Biochemist: The target is a bacterial thioesterase domain-containing protein, possibly a single domain of it: MNKEETLPLGEFKERVRRDPFAQLLGIEIDQVRKGYARVSLKIKDKFKNFSGYVHGGLIFSLADQAFAAASNSMGILALGLQMNISYISAARVGDKLVAEANQVNFGKRISVYKIEVRNTSGKLIADCQGTVYQKIRKEKNEGKGKGHEPYKL

The starting design is a 63-residue minibinder: MEIRDYFKGLSPESKEQMRRNVANLRRHGFTEAQIRNTAEVVGKVLKADDDGKFDPSKVAYNQ

Predicted starting complex, target first:
């Protein structure tokens, strides 16, 4: 039996905090619990696109981090299938953006999340839908994943 | 393509999961376009999985 797949939530939170891409961007992992995550980012001048607006890809990256943390907090490996984003309002340099991911459906194989990115005034910056595939892997060949188990939930 | 078209060929279990997914997305205020896009992807994955042809190791990691 592979007990690493049932990491306590506190240990999972620390694993998420050590995400290299989140660290590169400066994304803070504010809260992680089953089916939920909240992450935040202060928008720096270097995050502007060539037209002077806050880069849509940066906003997406923040939403995706919330989605990844929430969807993998359930004790089941969750693999991203699709993420849709609608950009609702502009973000500005100096804003603190908060992304919250909430589970809206938890099925046997498919789970769905709603991710909202808001500024500190509560204004909706982006609205997202994320879908994951999850299926408990049979444990007939335990130990085969040497060096291949980055998701030890 | 209509949302109902993505149910074709799914097992009864997969149809029920798709139905619940669509209903939950509507309840949470997603647009019909968002629901249709999701139904396409979910339908293809569920059908492949029902047929024993889905390889989850080839799906991008959730990042």
């Amino acid at each position: 039996m592979n007990k690493e797949e049932t990491l306590p939530l506190g240990e999972f939170k620390e694993r998420v905090r050590r995400d290299p891409f989140a660290q590169l961007l400066g994304i803070e992992i504010d809260q992680v619990r089953k089916g939920y995550a909240r992450v935040s980012l202060k928008i720096k001048d270097k995050f502007k696109n060539f037209s002077g607006y806050v880069h849509g890809g940066l906003i997406f990256s923040l939403a995706d981090q919330a989605f990844a943390a929430a969807s993998n907090s359930m004790g089941i490996l969750a693999l991203g299938l699709q993420m849709n984003i609608s950009y609702i309002s502009a973000a500005r340099v100096g804003d603190k953006l908060v992304a919250e991911a909430n589970q809206v459906n938890f099925g046997k194989r498919i789970s769905v999340y709603k991710i909202e990115v808001r500024n500190t005034s509560g204004k909706l910056i982006a609205d997202c839908q994320g879908t994951v595939y999850q299926k408990i892997r049979k444990e007939k060949n335990e130990g085969k994943g040497k060096g291949h188990e980055p998701y030890k939930l | 393509m209509e949302i109902r078209d993505y149910f074709k060929g799914l097992s009864p279990e997969s149809k029920e999961q798709m139905r619940r997914n669509v209903a939950n997305l509507r309840r949470h205020g997603f647009t019909e376009a968002q629901i249709r896009n999701t139904a396409e992807v979910v339908g293809k994955v569920l059908k492949a999985d029902d047929d024993g042809k889905f390889d989850p190791s080839k799906v991008a990691y959730n990042q």

How does it sit?

Structural biologist: All structures and binding changes here are computed, and none is confirmed by measurement. Binder helix 2 lies along target residues Val104 to Val112, helix 3 crosses Leu81, Gln82, Arg109 and Tyr133, and the tail loop reaches Leu79 and Phe67. Every residue I name from 64 upward is the target's; lower numbers are the binder's.

Biochemist: What does the candidate p.Thr38Asn/p.Gln63Phe do?

Structural biologist: Thr38 in helix 3 hydrogen-bonds to Gln82 and Gln129, while the terminal Gln63 grazes Asp64 and Ala68. The candidate scores about level with the start, which remains the parent, the best design so far. Asn38 rests against Gln129 and bonds to Thr131, and Phe63 meets Phe67, Ala68, Gly80 and Val132. Added nonpolar contact may offset losing threonine's bonds.

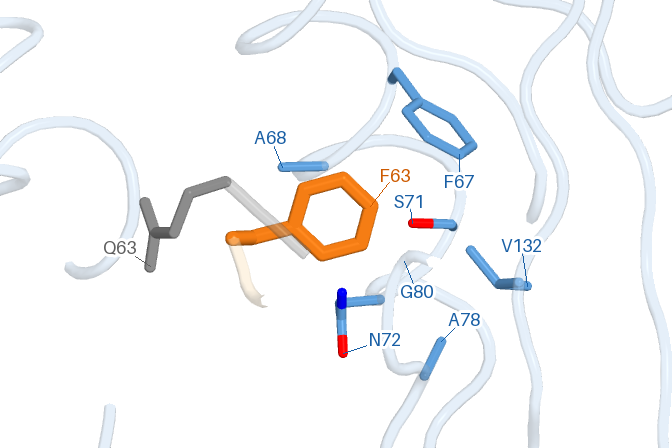
Replacement p.Gln63Phe near target Phe67, Ala68 and Val132, with the old side chain gray, the new orange and target residues blue. In every panel, a dashed line is a polar contact in that particular model; only those that persist from model to model count as bonds in the text.

Biochemist: And p.Gln17Glu/p.Leu46Phe?

Structural biologist: Gln17 in helix 2 touches Gly107 and bonds to Ile110's backbone; Leu46 in helix 3 lies against Arg109 and Ile110. This candidate is predicted to bind more tightly and becomes the parent. Glu17 hydrogen-bonds to the backbone of Lys108, Arg109 and Ile110 and forms a salt bridge with Arg109, while Phe46 keeps leucine's partners. A carboxylate probably suits this basic loop, though either replacement could contribute.

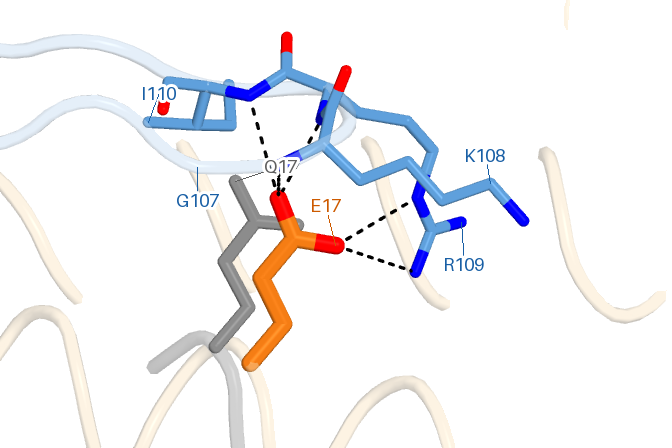
Replacement p.Gln17Glu beside target Gly107, Lys108, Arg109 and Ile110.

Biochemist: What about p.Glu13Asp/p.Tyr61Leu?

Structural biologist: Glu13 in helix 2 pairs with Lys108's charge, and Tyr61 in the tail bonds backbone to backbone with Gly80. Predicted binding is essentially unchanged, so the parent stays. Neither new residue holds a steady contact, suggesting that both interactions are dispensable here.

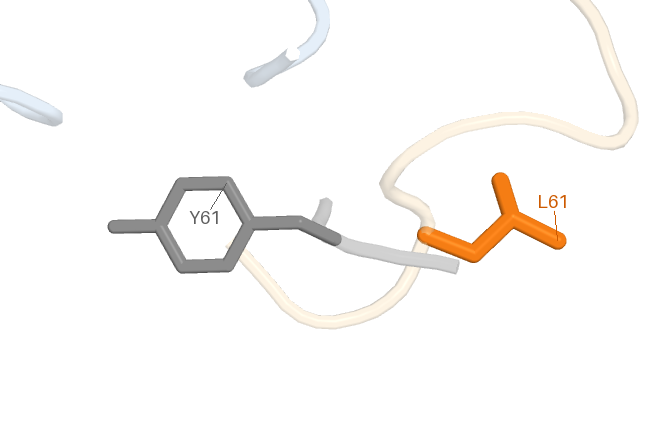
Replacement p.Tyr61Leu, with the old binder overlaid on the new pose and no target residue close enough to draw.

Biochemist: How does p.Glu17Asp/p.Asp50Glu fare?

Structural biologist: Glu17 grips the basic loop, and Asp50 in helix 3 forms a salt bridge with Arg109. The pair comes out behind in the prediction and is dropped. Asp17 hardly reaches the loop, and Glu50 has no lasting partner. Both charges are preserved, so side-chain length probably matters.

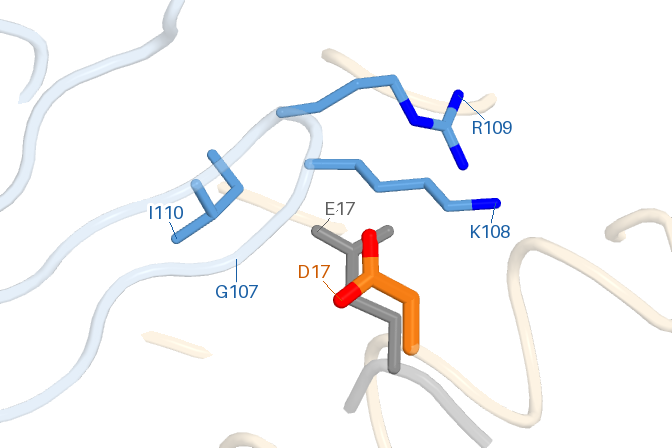
Replacement p.Glu17Asp beside target Lys108, Arg109 and Ile110.

Biochemist: And p.Phe30Trp/p.Gln63Phe?

Structural biologist: Phe30, in the loop between helices 2 and 3, contacts Val104, Val112, Lys114 and Gln129; Gln63 skims Ala68 and Ala78. The prediction is about even, and the parent stands. Trp30 keeps those partners except Val104, and Phe63 settles among Phe67, Ala68 and their neighbors. The contacts don't explain why that extra packing brings no gain.

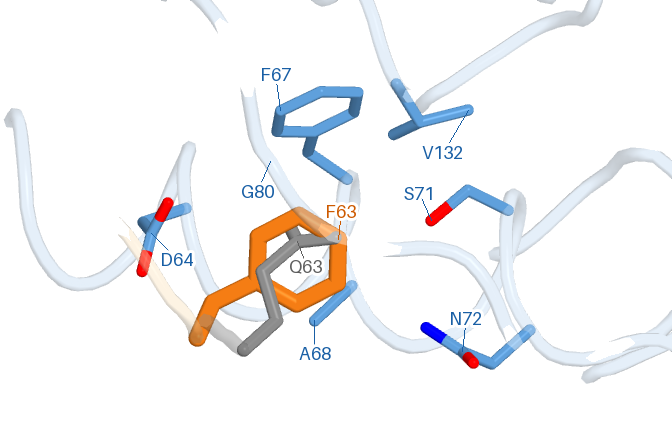
Replacement p.Gln63Phe near target Asp64, Phe67, Ala68 and Val132.

Biochemist: What happens with p.Asn21Met/p.Tyr61Arg?

Structural biologist: Asn21 in helix 2 hydrogen-bonds to Asn105, and Tyr61 has its backbone bond to Gly80. The candidate scores far above the parent and replaces it. Met21 lies against Asn105 and reaches Val112, while Arg61 only brushes Leu79 and Gly80. Methionine's flexible, nonpolar reach is a plausible cause, but its effect isn't isolated.

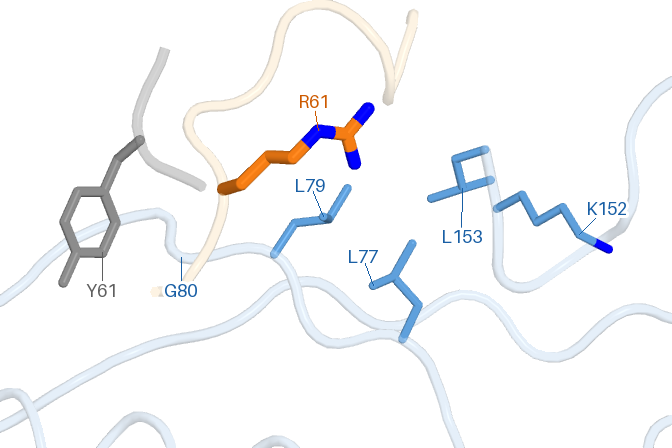
Replacement p.Tyr61Arg near target Leu79 and Gly80, with the old binder overlaid on the new pose.

Biochemist: What about p.Phe46Pro/p.Asn62His?

Structural biologist: Phe46 rests on Arg109 and Ile110, and Asn62 in the tail touches Leu79. The pair is computed to be strongly unfavorable, so the parent stays. His62 still meets Leu79, but Pro46 has no stable partner, and Arg109 loses its bonds to Ser14, Glu17 and Asp50. Proline lacks a backbone amide hydrogen and probably distorts helix 3, unsettling that network.

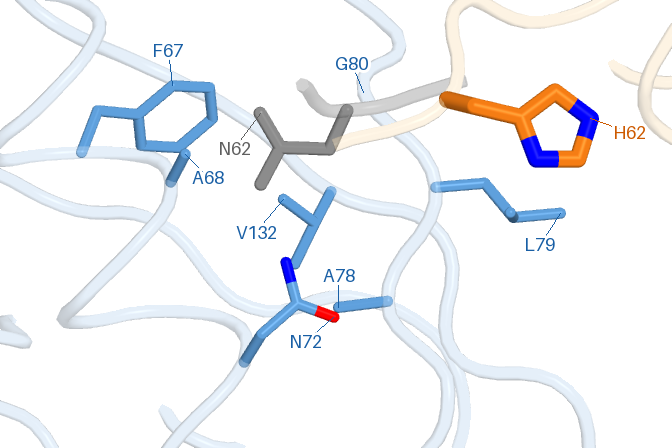
Replacement p.Asn62His near target Phe67, Leu79 and Gly80.

Biochemist: And p.Met21Asn/p.Val59Phe?

Structural biologist: Met21 spans Asn105 and Val112, and Val59 in the tail touches Leu79. This candidate is predicted to bind far more weakly and is discarded. Asn21 regains its hydrogen bond but gives up Val112; Phe59 adds Leu81. That again suggests methionine matters, although phenylalanine's bulk could also cost something.

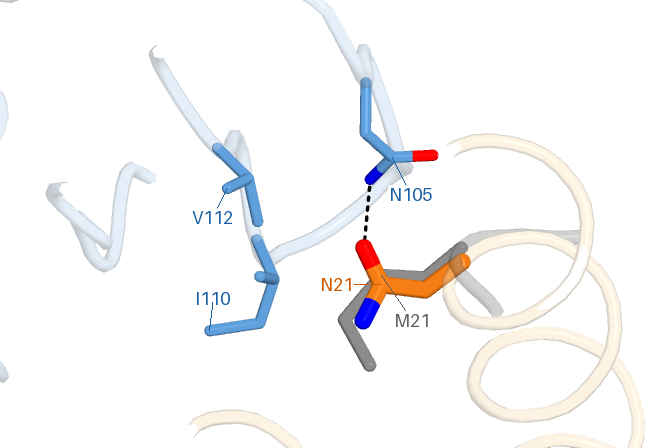
Replacement p.Met21Asn beside target Asn105, Ile110 and Val112.

Biochemist: How does p.Val59Ile/p.Arg61Met compare?

Structural biologist: Val59 leans on Leu79, while Arg61 grazes Leu79 and Gly80. The prediction hardly moves, and the parent is kept. Ile59 reaches Leu79, Leu81 and Tyr133, and Met61 settles on Leu79. More nonpolar contact along this stretch apparently adds little.

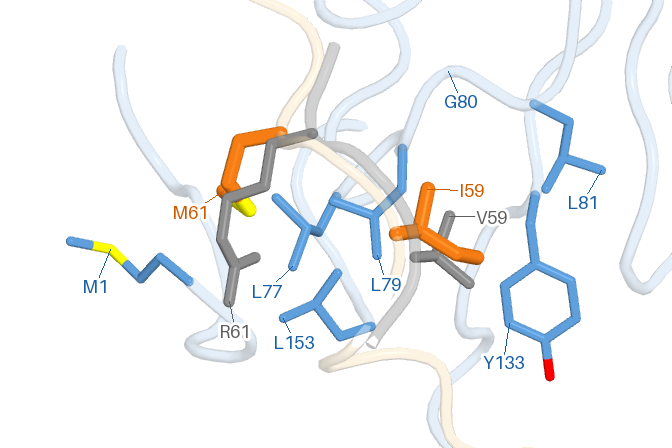
Replacements p.Val59Ile/p.Arg61Met near target Leu79, Gly80, Leu81 and Tyr133.

Biochemist: What does p.Leu25Tyr/p.Val45Phe do?

Structural biologist: Leu25 in helix 2 touches Val112, and Val45 in helix 3 sits against Leu81 and Tyr133. The candidate scores far below the parent and is dropped. Tyr25 adds Val104 and a hydrogen bond to Gln129, Phe45 trades Leu81 for Arg109 and Ile110, and Phe30 loses Val112. One or both rings are probably too large for the middle of the interface.

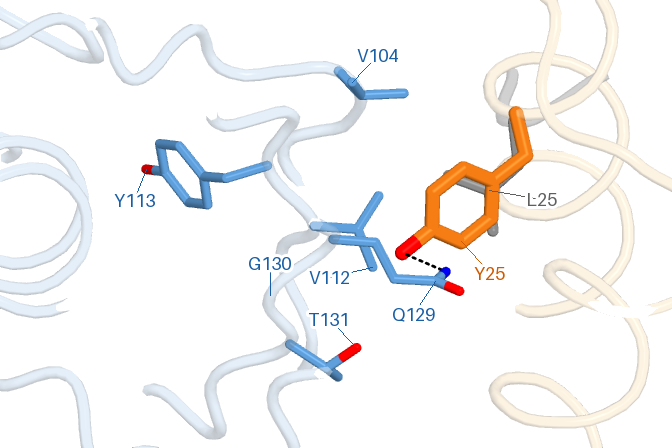
Replacement p.Leu25Tyr beside target Val104, Val112 and Gln129.

Biochemist: And p.Asn37Ser/p.Ala60Arg?

Structural biologist: Asn37 in helix 3 lightly touches Gln82 and Asn84, and Ala60 in the tail skims Gly80. The result is a near tie in the prediction, leaving the parent in place. Ser37 hydrogen-bonds to Gln82 and Asn84, while Arg60 finds no lasting partner. The new bonds may merely replace bonds to water.

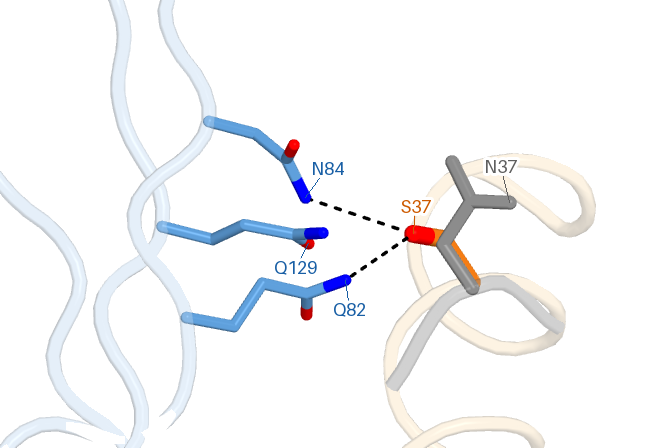
Replacement p.Asn37Ser beside target Gln82, Asn84 and Gln129.

Biochemist: What happens with p.Glu13Arg/p.Phe30Gln?

Structural biologist: Glu13 forms a salt bridge with Lys108, and Phe30 covers Val104, Val112, Lys114 and Gln129. Predicted binding is about the same, so the parent stands. Arg13 lies against the like-charged Arg109, Gln30 makes little contact, and Asp50 loses its salt bridge. New contacts elsewhere may compensate: Leu25 and His28 with Val104, and Gln34 with Asp127.

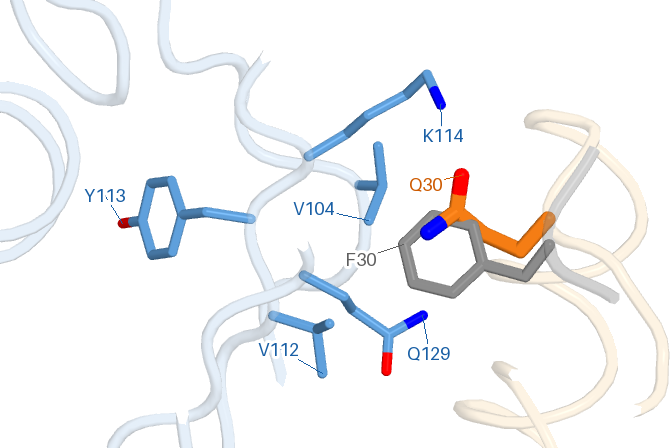
Replacement p.Phe30Gln near target Val104, Val112, Lys114 and Gln129.

Biochemist: How does p.Thr38Ile/p.Gln63Phe fare?

Structural biologist: Thr38 hydrogen-bonds to Gln129, and Gln63 brushes Asp64 and Ala68. This candidate comes out ahead in the prediction and becomes the parent. Ile38 rests against Gln129, and Phe63 nestles among Phe67, Ala68, Asn72, Ala78, Leu79 and Gly80. Both earlier candidates with Phe63 only tie, so the gain may come from isoleucine, or from the ring sitting differently in this background.

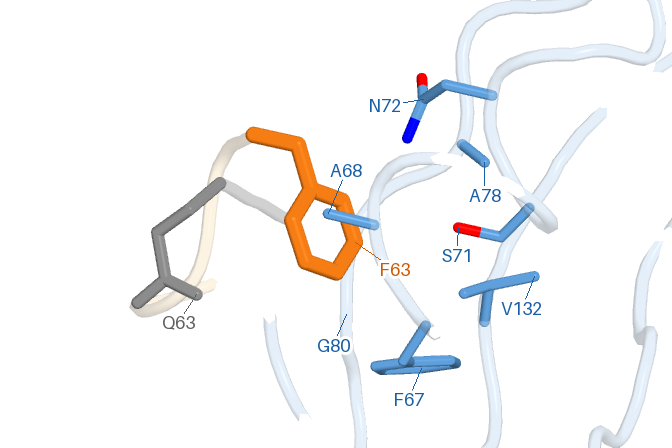
Replacement p.Gln63Phe near target Phe67, Ala68, Asn72 and Ala78.

Biochemist: And p.Asn37His/p.Asp49Gln?

Structural biologist: In this parent, Asn37 hydrogen-bonds to Gln82 and Asn84; Asp49 in helix 3 pairs with Arg109's charge and bonds to Tyr133. The combination is computed to be unfavorable and is set aside. His37 scarcely touches asparagine's partners. Gln49 hydrogen-bonds to Arg109 and Tyr133 but carries no charge, and Asp50's salt bridge disappears too. Losing charge pairing around Arg109 is a likely cost, though histidine may share the blame.

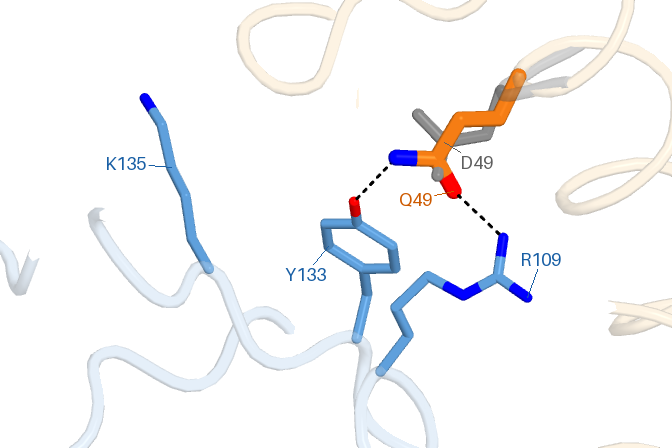
Replacement p.Asp49Gln beside target Arg109, Tyr133 and Lys135.

Biochemist: What about p.Asn24Arg/p.Ile38Pro?

Structural biologist: Asn24 in helix 2 hydrogen-bonds to Asn105, and Ile38 leans on Gln129. The candidate comes out far behind in the prediction, and the parent stays. Arg24 keeps the Asn105 bond and adds one to Phe106's backbone. Pro38 still touches Gln129, but Asn37 loses its bonds to Gln82 and Asn84, and Asp49 its bond to Tyr133. Again, proline probably disturbs helix 3.

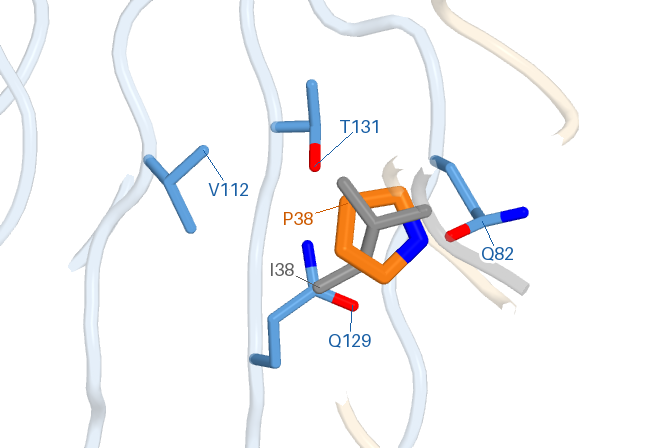
Replacement p.Ile38Pro near target Gln82, Val112, Gln129 and Thr131.

Biochemist: And p.Asn24Gly/p.Arg61Leu?

Structural biologist: Asn24 bonds to Asn105, and in this parent Arg61 has a salt bridge with Asp64 and a backbone bond to Gly80. The candidate is predicted to bind more weakly and isn't kept. Gly24 holds no steady contact, and Leu61 only skims Leu79 and Gly80. Leucine at 61 appears tolerated in an earlier parent, so the cost may come from glycine loosening helix 2 and releasing Asn105, or from losing the salt bridge that parent lacks.

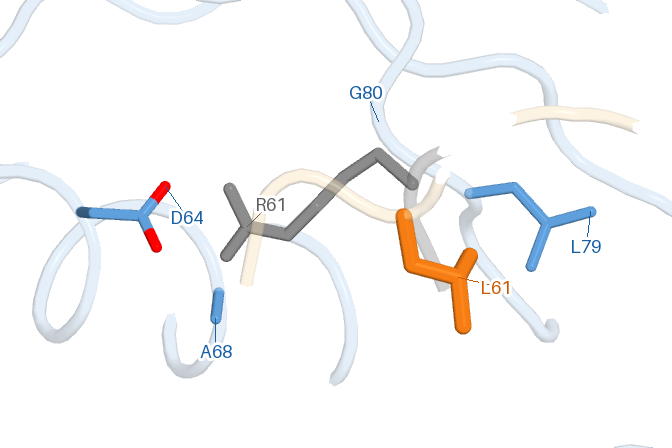
Replacement p.Arg61Leu near target Asp64, Ala68, Leu79 and Gly80.

Biochemist: Which design is best overall?

Structural biologist: The one carrying p.Gln17Glu/p.Asn21Met/p.Thr38Ile/p.Leu46Phe/p.Tyr61Arg/p.Gln63Phe. It is predicted to bind far more tightly than the start, with a confidently modelled interface. Its sequence is: MEIRDYFKGLSPESKEEMRRMVANLRRHGFTEAQIRNIAEVVGKVFKADDDGKFDPSKVARNF

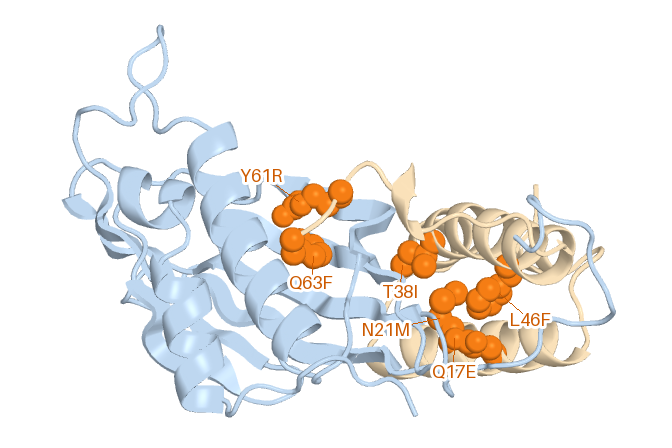
The whole final complex, with the target pale blue, the binder pale orange and side chains that differ from the start as orange spheres.

Biochemist: So what does this target want from a binder?

Structural biologist: The replacements come in pairs, so individual roles are inferred. The predictions favor acidic side chains of suitable length around Arg109: glutamate at 17, which also reaches the loop's backbone, and aspartates at 49 and 50. They favor nonpolar packing alongside, with Met21 and Leu25 on Val112, Ile38 on Gln129, Val45 on Leu81 and Tyr133, and Phe46 on Arg109 and Ile110. Asn24 and Asn37 supply hydrogen bonds. In the tail, Arg61 near Asp64 and Phe63 against Phe67 fit well, though their benefit seems to depend on context. Positions 13, 30 and 60 look tolerant. The predictions argue against proline in helix 3, glycine at 24, large rings at 25 and 45 together, a short polar residue at 21, and neutralizing or resizing the acids that hold Arg109.